Scientist: The target is glutaredoxin 2 from Enterovibrio nigricans: MAESLDIVAFLDAFDGEPMVQNAEQGQRISAWMEVAGYYGSRLIYPRWMMIDLPEFQSEDAKAWFNSKKSAMIDMTFDDAFANSEEYIAKLNVELLKLDFLVLPSQRGNVLSYDDINIFPFLRNYTVVKGLRYPGNVRQYLDEVSALTSVKLYDAVAV

The starting minibinder, our first template, is: HKFKRRLRINAFESAVDIVQLMELSKRQGKDAEEEFQKYFGDFQDKFRPDFMRYARPLTGGNKKLEEEAASDILDRIEEILRKELREKGLL

The two are predicted to dock like this:
């Protein structure tokens, strides 16, 4: 996990204009994501097959994704979706634990490596109808989305 | 620069996915080099246009130089990923 951040550091240095701050909560975030990621993947992967995404315009792309990700979670997407209530309840509990997130606005609207690390996961969770985001987590999602133009999935949540 | 921020996030997310797919491939007893070439090939196809765009200000808009810079970026990213995968026993 943290090792893939070396790619970010390389990109940040490549043009001589670094724009990502160092951060101090990487271990805490990684530990959180290990627990939340179990429930998150089982919620996200089936739902991505149910919405209109550019990545899945062909049946071949969908079949590939289904094959790899169902093997990764050791269950079919149908079974994962059928268990959604349980996974949503568990993920809601985990979302309450993110009171330590630092908003970009608290840091001069500058992203840190912690934001690069956790935002893709939190962004993906927005495809799930029924998750309950604490106010700070909702604000965090909105701020990073605005700074990056990465769209959240709220409008197409299932 | 919203594009540059988004590129960092998207490249990171895709790199994490490659590592997870390599974990799956090891579990399935598949050849690590073959699997990595396939997953990184997809990464290259996805991100080459973005890396060309990222390099454009540095190359003065010369398309041939953009292509070379994107290839250099991808080569360095491949090097970083291979190092991480070897350290994890996945490659």

Colleague: Every structure and binding outcome here is predicted by computation, not measured.

Scientist: What happens with Arg76Ile and Ile77Phe? In the binder's third helix, Arg76 rests on the target's Phe10, and Ile77 on its Ile7 and Phe10.

Colleague: Predicted affinity is far lower, and the model finds no reliable binding arrangement. Phenylalanine may crowd this patch, though either change could be responsible.

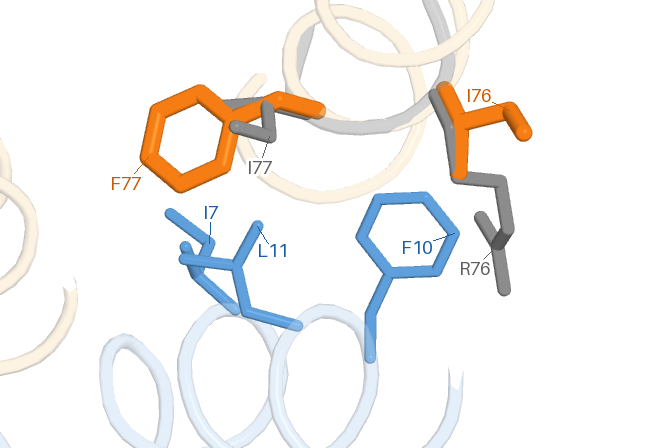
Arg76Ile and Ile77Phe overlaid on the template's pose near the target's Ile7, Phe10 and Leu11, with old side chains gray, new ones orange and target residues blue. Throughout, dashed lines are the polar contacts of just the one model drawn; the text follows the consensus of the predictions, so the two can differ.

Scientist: And Lys4Glu with Phe12Arg, in the first helix? Lys4 forms salt bridges with the target's Asp15 and Glu17, while Phe12 nestles among its Leu5, Val8 and Ile116.

Colleague: This variant scores far below the template, with no dependable pose. Plausibly, glutamate repels the acidic loop, and arginine brings charge into a greasy pocket.

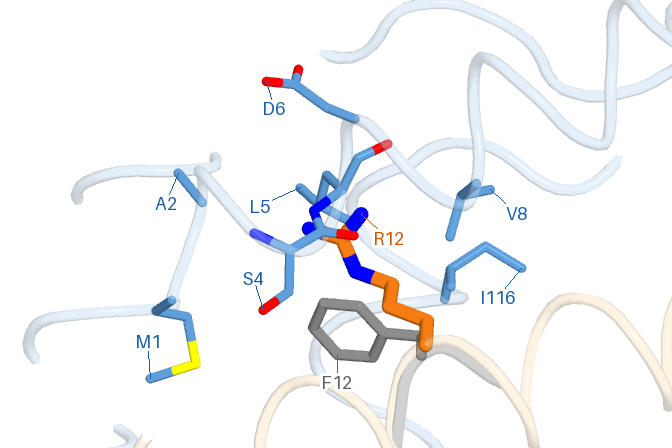
Phe12Arg overlaid on the template's pose, near the target's Leu5, Val8 and Ile116.

Scientist: What about Lys4Arg, at that same acidic loop, plus Leu81Glu? Leu81, in the third helix, touches the target's Ile7.

Colleague: Predicted affinity decreases sharply, and the binder's placement is uncertain. Arginine preserves the positive charge, so I suspect the glutamate, a poor partner for isoleucine.

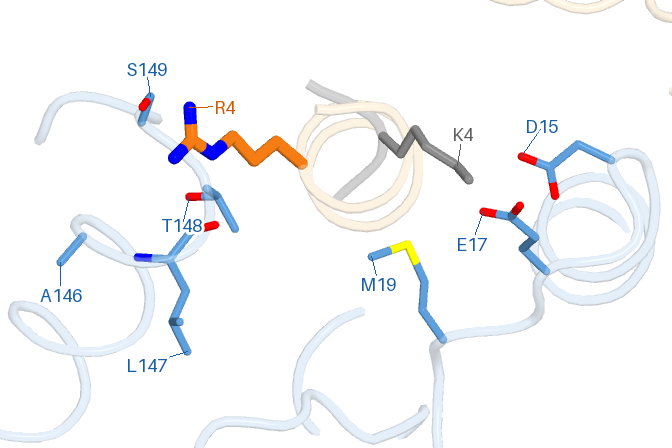
Lys4Arg overlaid on the template's pose, near the target's Asp15, Glu17 and Met19.

Scientist: Take Ile9Val with Glu35Lys. In the first helix, Ile9 fits against the target's Ile116, Phe119, Pro120 and Thr148; in the second, Glu35 pairs with its Lys68.

Colleague: By the model, this is much less likely to bind. Valine only grazes the pocket, Lys35 finds no lasting partner, and the binder's Lys2, Arg6 and Glu13 lose hydrogen bonds. Looser packing and the reversed charge may both contribute.

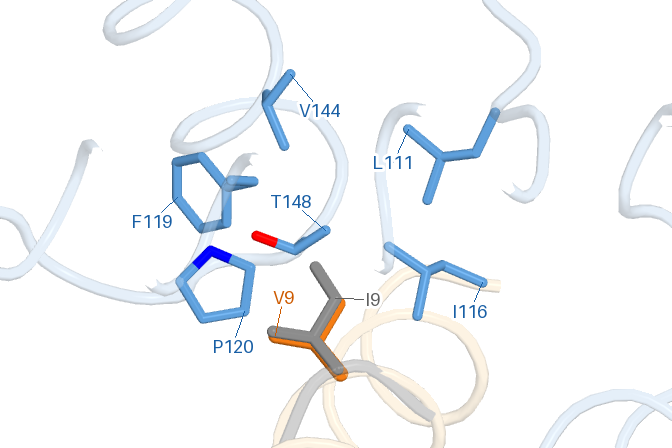
Ile9Val beside the target's Ile116, Phe119, Pro120 and Thr148.

Scientist: How do Phe12Gly and Glu84Gln fare? Phe12 occupies its hydrophobic pocket, and Glu84, in the third helix, touches the target's Glu3 and hydrogen-bonds to its Ser4.

Colleague: They score far below the template, without a trustworthy pose. Glycine would leave the pocket empty and weaken the helix, making it the likelier cause.

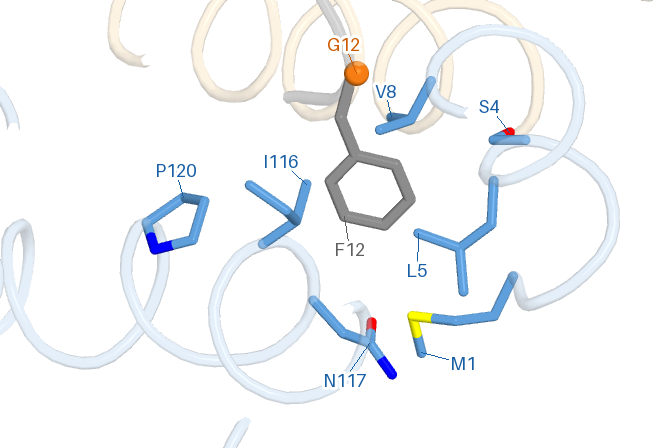
Phe12Gly overlaid on the template's pose, near the target's Leu5, Val8 and Ile116.

Scientist: And Val16Met with Ile77Met? Val16, in the first helix, just brushes the target's Ser4, while Ile77 contacts its Ile7 and Phe10.

Colleague: Predicted affinity is about the same, so the template stays. Met16 remains marginal, while Met77 keeps the old contacts and reaches the target's Leu11. A flexible hydrophobic chain apparently fits here without adding much.

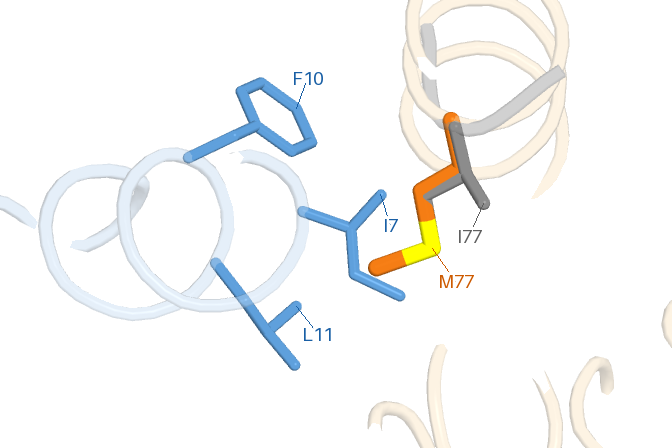
Ile77Met beside the target's Ile7, Phe10 and Leu11.

Scientist: Suppose Ile9Val, in the pocket by the target's Phe119, comes with Leu24Val. Leu24, farther along the first helix, lies against the target's Lys68 and Ala71.

Colleague: That scores level with the template, which we retain. Val9 holds the target's Phe119 and Pro120, Val24 shifts to its Met72, and the binder's Gln28 gains a hydrogen bond to its Lys68. So valine can be tolerated at position 9, which suggests Glu35Lys contributed to the earlier drop.

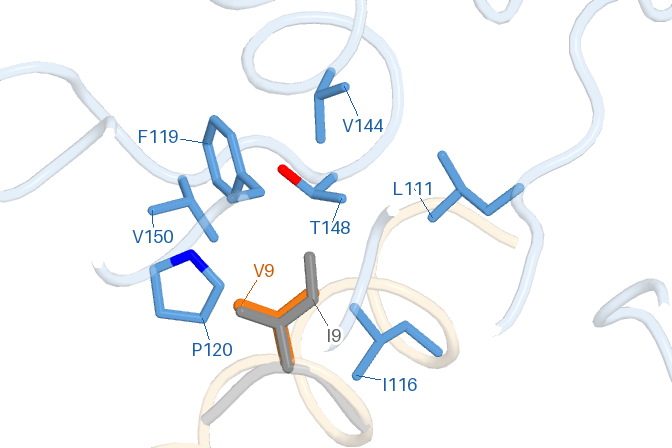
Ile9Val near the target's Phe119 and Pro120.

Scientist: What of Asp17Glu and Arg76Gln? Asp17, in the first helix, forms a salt bridge with the target's Lys69, and Arg76 leans on its Phe10.

Colleague: Predicted affinity is essentially unchanged, and neither change is kept. Both new residues preserve those contacts, so position 76 seems not to require a charge. The binder's Glu35 loses its salt bridge to the target's Lys68, suggesting that pairing is dispensable.

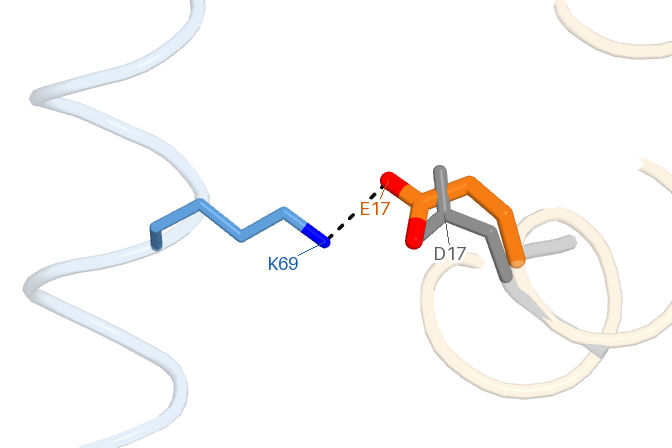
Asp17Glu beside the target's Lys69.

Scientist: How about Ile9Tyr and Leu81Phe? Ile9 sits against the target's Phe119 and Pro120, and Leu81 against its Ile7.

Colleague: The variant is far less likely to bind, by the model, and its pose is unresolved. One or both rings may be too bulky for spaces that accommodate branched aliphatic chains.

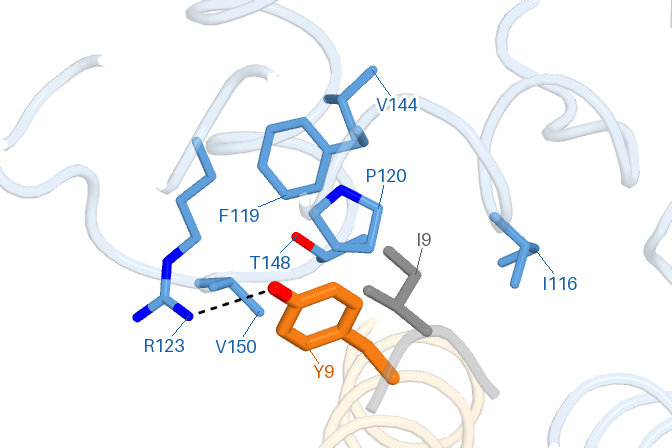
Ile9Tyr near the target's Ile116, Phe119, Pro120 and Thr148.

Scientist: And Glu13Arg with Tyr54Arg? In the first helix, Glu13 touches the target's Pro120 and hydrogen-bonds to its Asn124. In the second, Tyr54 covers its Phe14 and Asp15 and bonds to its Leu11 backbone.

Colleague: Predicted affinity falls steeply, and no convincing complex emerges. Arg13 might be repelled by the target's nearby Arg123, and position 54 loses its aromatic packing, but the effects can't be separated.

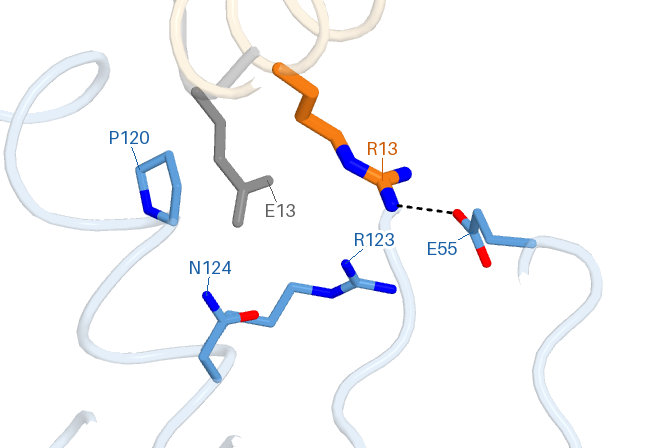
Glu13Arg near the target's Pro120, Arg123 and Asn124.

Scientist: What do Phe12Tyr and Arg27Glu do? Phe12 lies by the target's Leu5 and Val8. Arg27, late in the first helix, pairs with its Asp74 and bonds to its Ala71 backbone.

Colleague: Together they score far below the template, with no settled placement. The pocket may not accept a hydroxyl, and the glutamate would presumably face an acid.

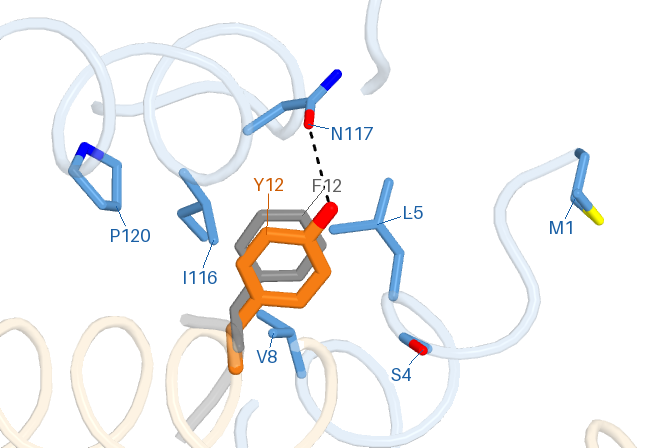
Phe12Tyr near the target's Leu5, Val8 and Ile116.

Scientist: Consider Leu58Asn with Glu84Lys. Leu58, in the second helix, meets the target's Phe14 and Asp15, while Glu84 contacts its Glu3 and Ser4.

Colleague: Predicted affinity is much lower. Lys84 gains a salt bridge to the target's Asp6 but drops the bonds to its Ser4. Asn58 hardly reaches its partners, and the binder's Tyr54 stops packing against the target's Asp15. The new charge pair apparently can't offset these losses.

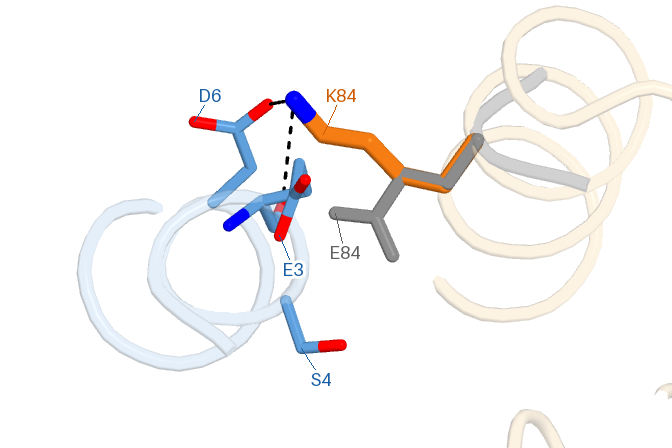
Glu84Lys beside the target's Glu3, Ser4 and Asp6.

Scientist: And Ala15Asp with Glu84Ser? Ala15, in the first helix, skims the target's Ser4 and Ile7, and Glu84 bonds to that same serine.

Colleague: By the model, binding is much less likely, and the pose is unreliable. Aspartate may bury a charge where there is little room, though the shortened side chain at 84 could also matter.

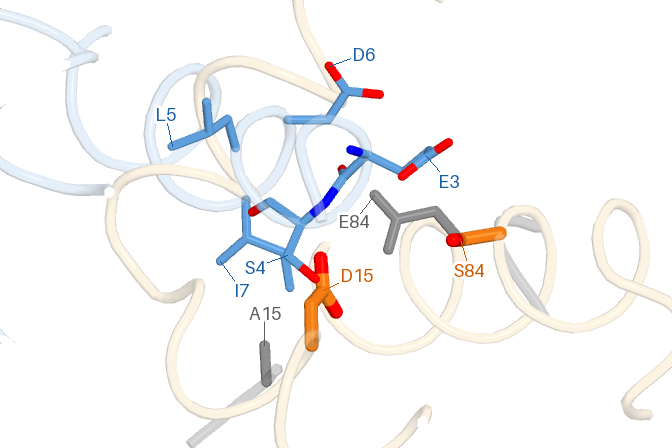
Ala15Asp and Glu84Ser overlaid on the template's pose, near the target's Glu3, Ser4 and Ile7.

Scientist: What if Ile9Val, by the target's Phe119, accompanies Phe51Tyr? Phe51, in the second helix, touches the target's Leu11.

Colleague: Predicted affinity decreases. Tyr51 keeps its contact, but Val9 makes only glancing ones, and the binder's Arg6 and Glu13 lose hydrogen bonds. Valine seems a marginal fit whose effect depends on the accompanying change.

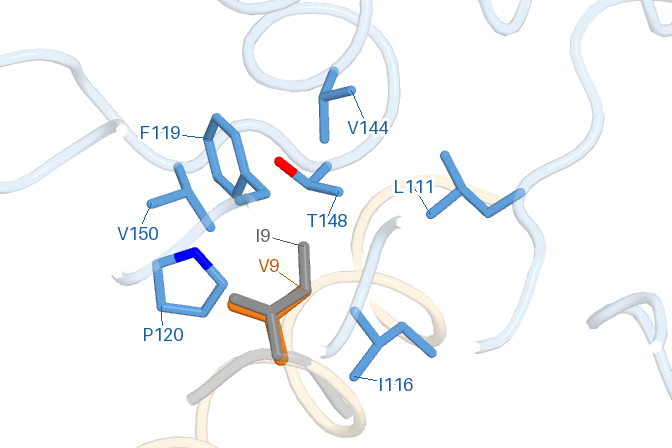
Ile9Val near the target's Ile116, Phe119, Pro120 and Thr148.

Scientist: How does Ala15Pro do with Arg76Thr? Ala15 lightly contacts the target's Ser4 and Ile7, and Arg76 lies on its Phe10.

Colleague: It scores far below the template. The binder adopts a different pose, with Pro15 against the target's Trp48 and Glu55, and Thr76 on its Ile7. Proline probably distorts the first helix, which supplies much of the interface.

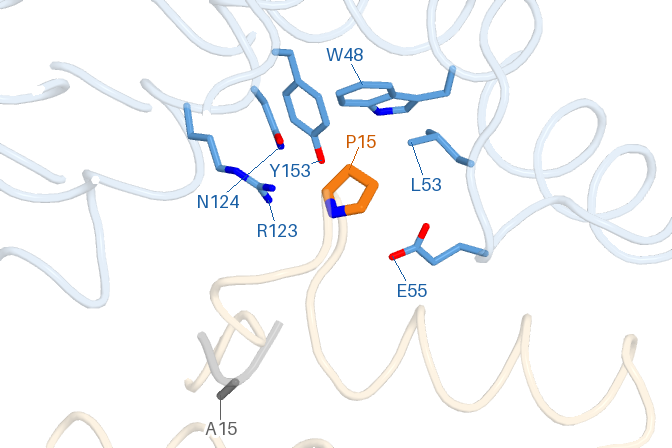
Ala15Pro with the old binder overlaid on the new pose, near the target's Trp48, Glu55 and Asn124.

Scientist: And Arg76Lys with Glu87Ser? Arg76 touches the target's Phe10, while Glu87, later in the third helix, has no persistent target contact.

Colleague: Predicted affinity increases, and this becomes the template. Lys76 stays on the target's Phe10, and Ser87 faintly touches its Glu3. Removing an acid near Glu3 might ease repulsion, but the contacts don't explain the gain: the binder's Ile77 and Ile80 actually lose touch with the target's Phe10, and Glu35 loses its salt bridge.

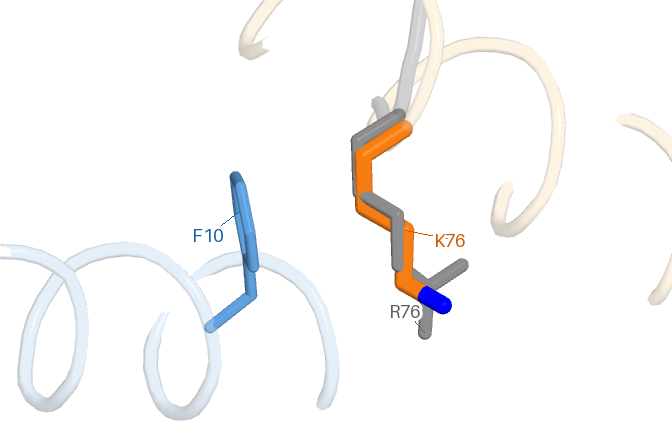
Arg76Lys beside the target's Phe10.

Scientist: On that template, what about Arg8Tyr and Glu84Ile? Arg8, in the first helix, lies across the target's Val8, Leu11 and Met19 and pairs with its Asp12. Glu84 bonds to the target's Ser4 but sits near its like-charged Glu3.

Colleague: This scores above the template and replaces it. Tyr8 keeps the packing, adds the target's Val20 and trades the salt bridge for a hydrogen bond to its Asp12. Ile84 rests on the target's Glu3, giving up the bonds to its Ser4. The ring probably suits this largely hydrophobic patch, and isoleucine removes a repulsion, but neither can be credited alone.

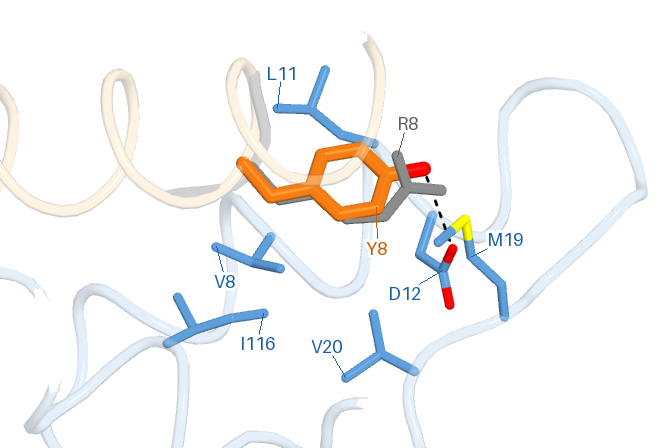
Arg8Tyr beside the target's Val8, Leu11, Asp12, Met19 and Val20.

Scientist: And Arg5Trp with Asp17Glu? Arg5, in the first helix, contacts the target's Met19, Leu111, Leu147 and Thr148 and bonds to the Leu147 backbone. Asp17 pairs with the target's Lys69.

Colleague: Predicted affinity holds about steady, so the template stands. Trp5 picks up the target's Val20 and Val110 but lets go of its Leu147, perhaps an even trade. The binder's Glu17 again maintains the salt bridge.

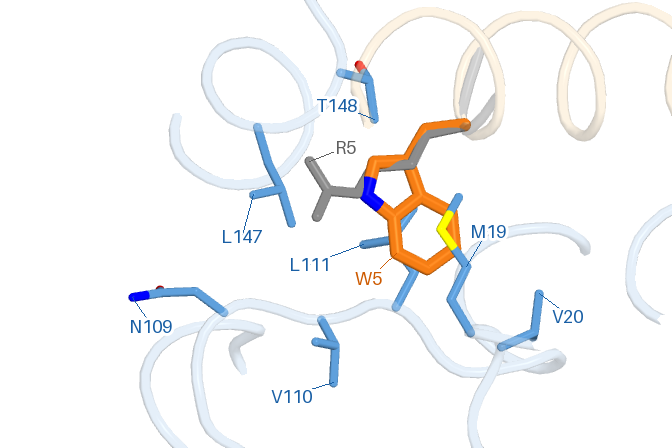
Arg5Trp near the target's Met19, Val20, Val110, Leu111 and Leu147.

Scientist: Which design comes out best overall?

Colleague: The one carrying Arg8Tyr, Arg76Lys, Glu84Ile and Glu87Ser. Its predicted affinity is far higher than the starting design's, and its interface is modelled with confidence.

Its sequence is: HKFKRRLYINAFESAVDIVQLMELSKRQGKDAEEEFQKYFGDFQDKFRPDFMRYARPLTGGNKKLEEEAASDILDKIEEILRKILRSKGLL

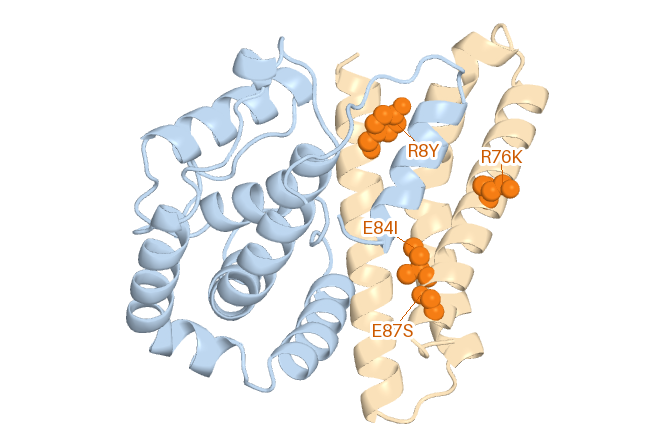
The final complex, with the target pale blue, the binder pale orange and side chains that differ from the start as orange spheres.

Scientist: So what does this target want from a binder?

Colleague: The predictions favor a hydrophobic center on an intact first helix: phenylalanine at 12 against the target's Leu5, Val8 and Ile116, isoleucine at 9 against its Phe119 and Pro120, and tyrosine at 8, packing while bonding to its Asp12. The binder's Phe51, Tyr54 and Leu58 cover the target's Leu11 and Phe14, while aliphatic chains at 77, 80 and 81 meet its Ile7 and Phe10. Lysine or glutamine fits at 76.

Around the edges, they favor complementary charges: the binder's Lys4 by the target's Asp15, an acid at 17 by its Lys69, and Arg27 by its Asp74. Near the target's Glu3, the best design has uncharged Ile84 and Ser87, although other uncharged residues at 84 appeared in variants that scored poorly.

Because changes came in pairs, the warnings are inferences. The predictions argue against charged or polar replacements at the binder's 12, 58 and 81, aromatic rings at 9, 77 and 81, aspartate or proline at 15, and charge reversals at 4, 13, 27 and 35.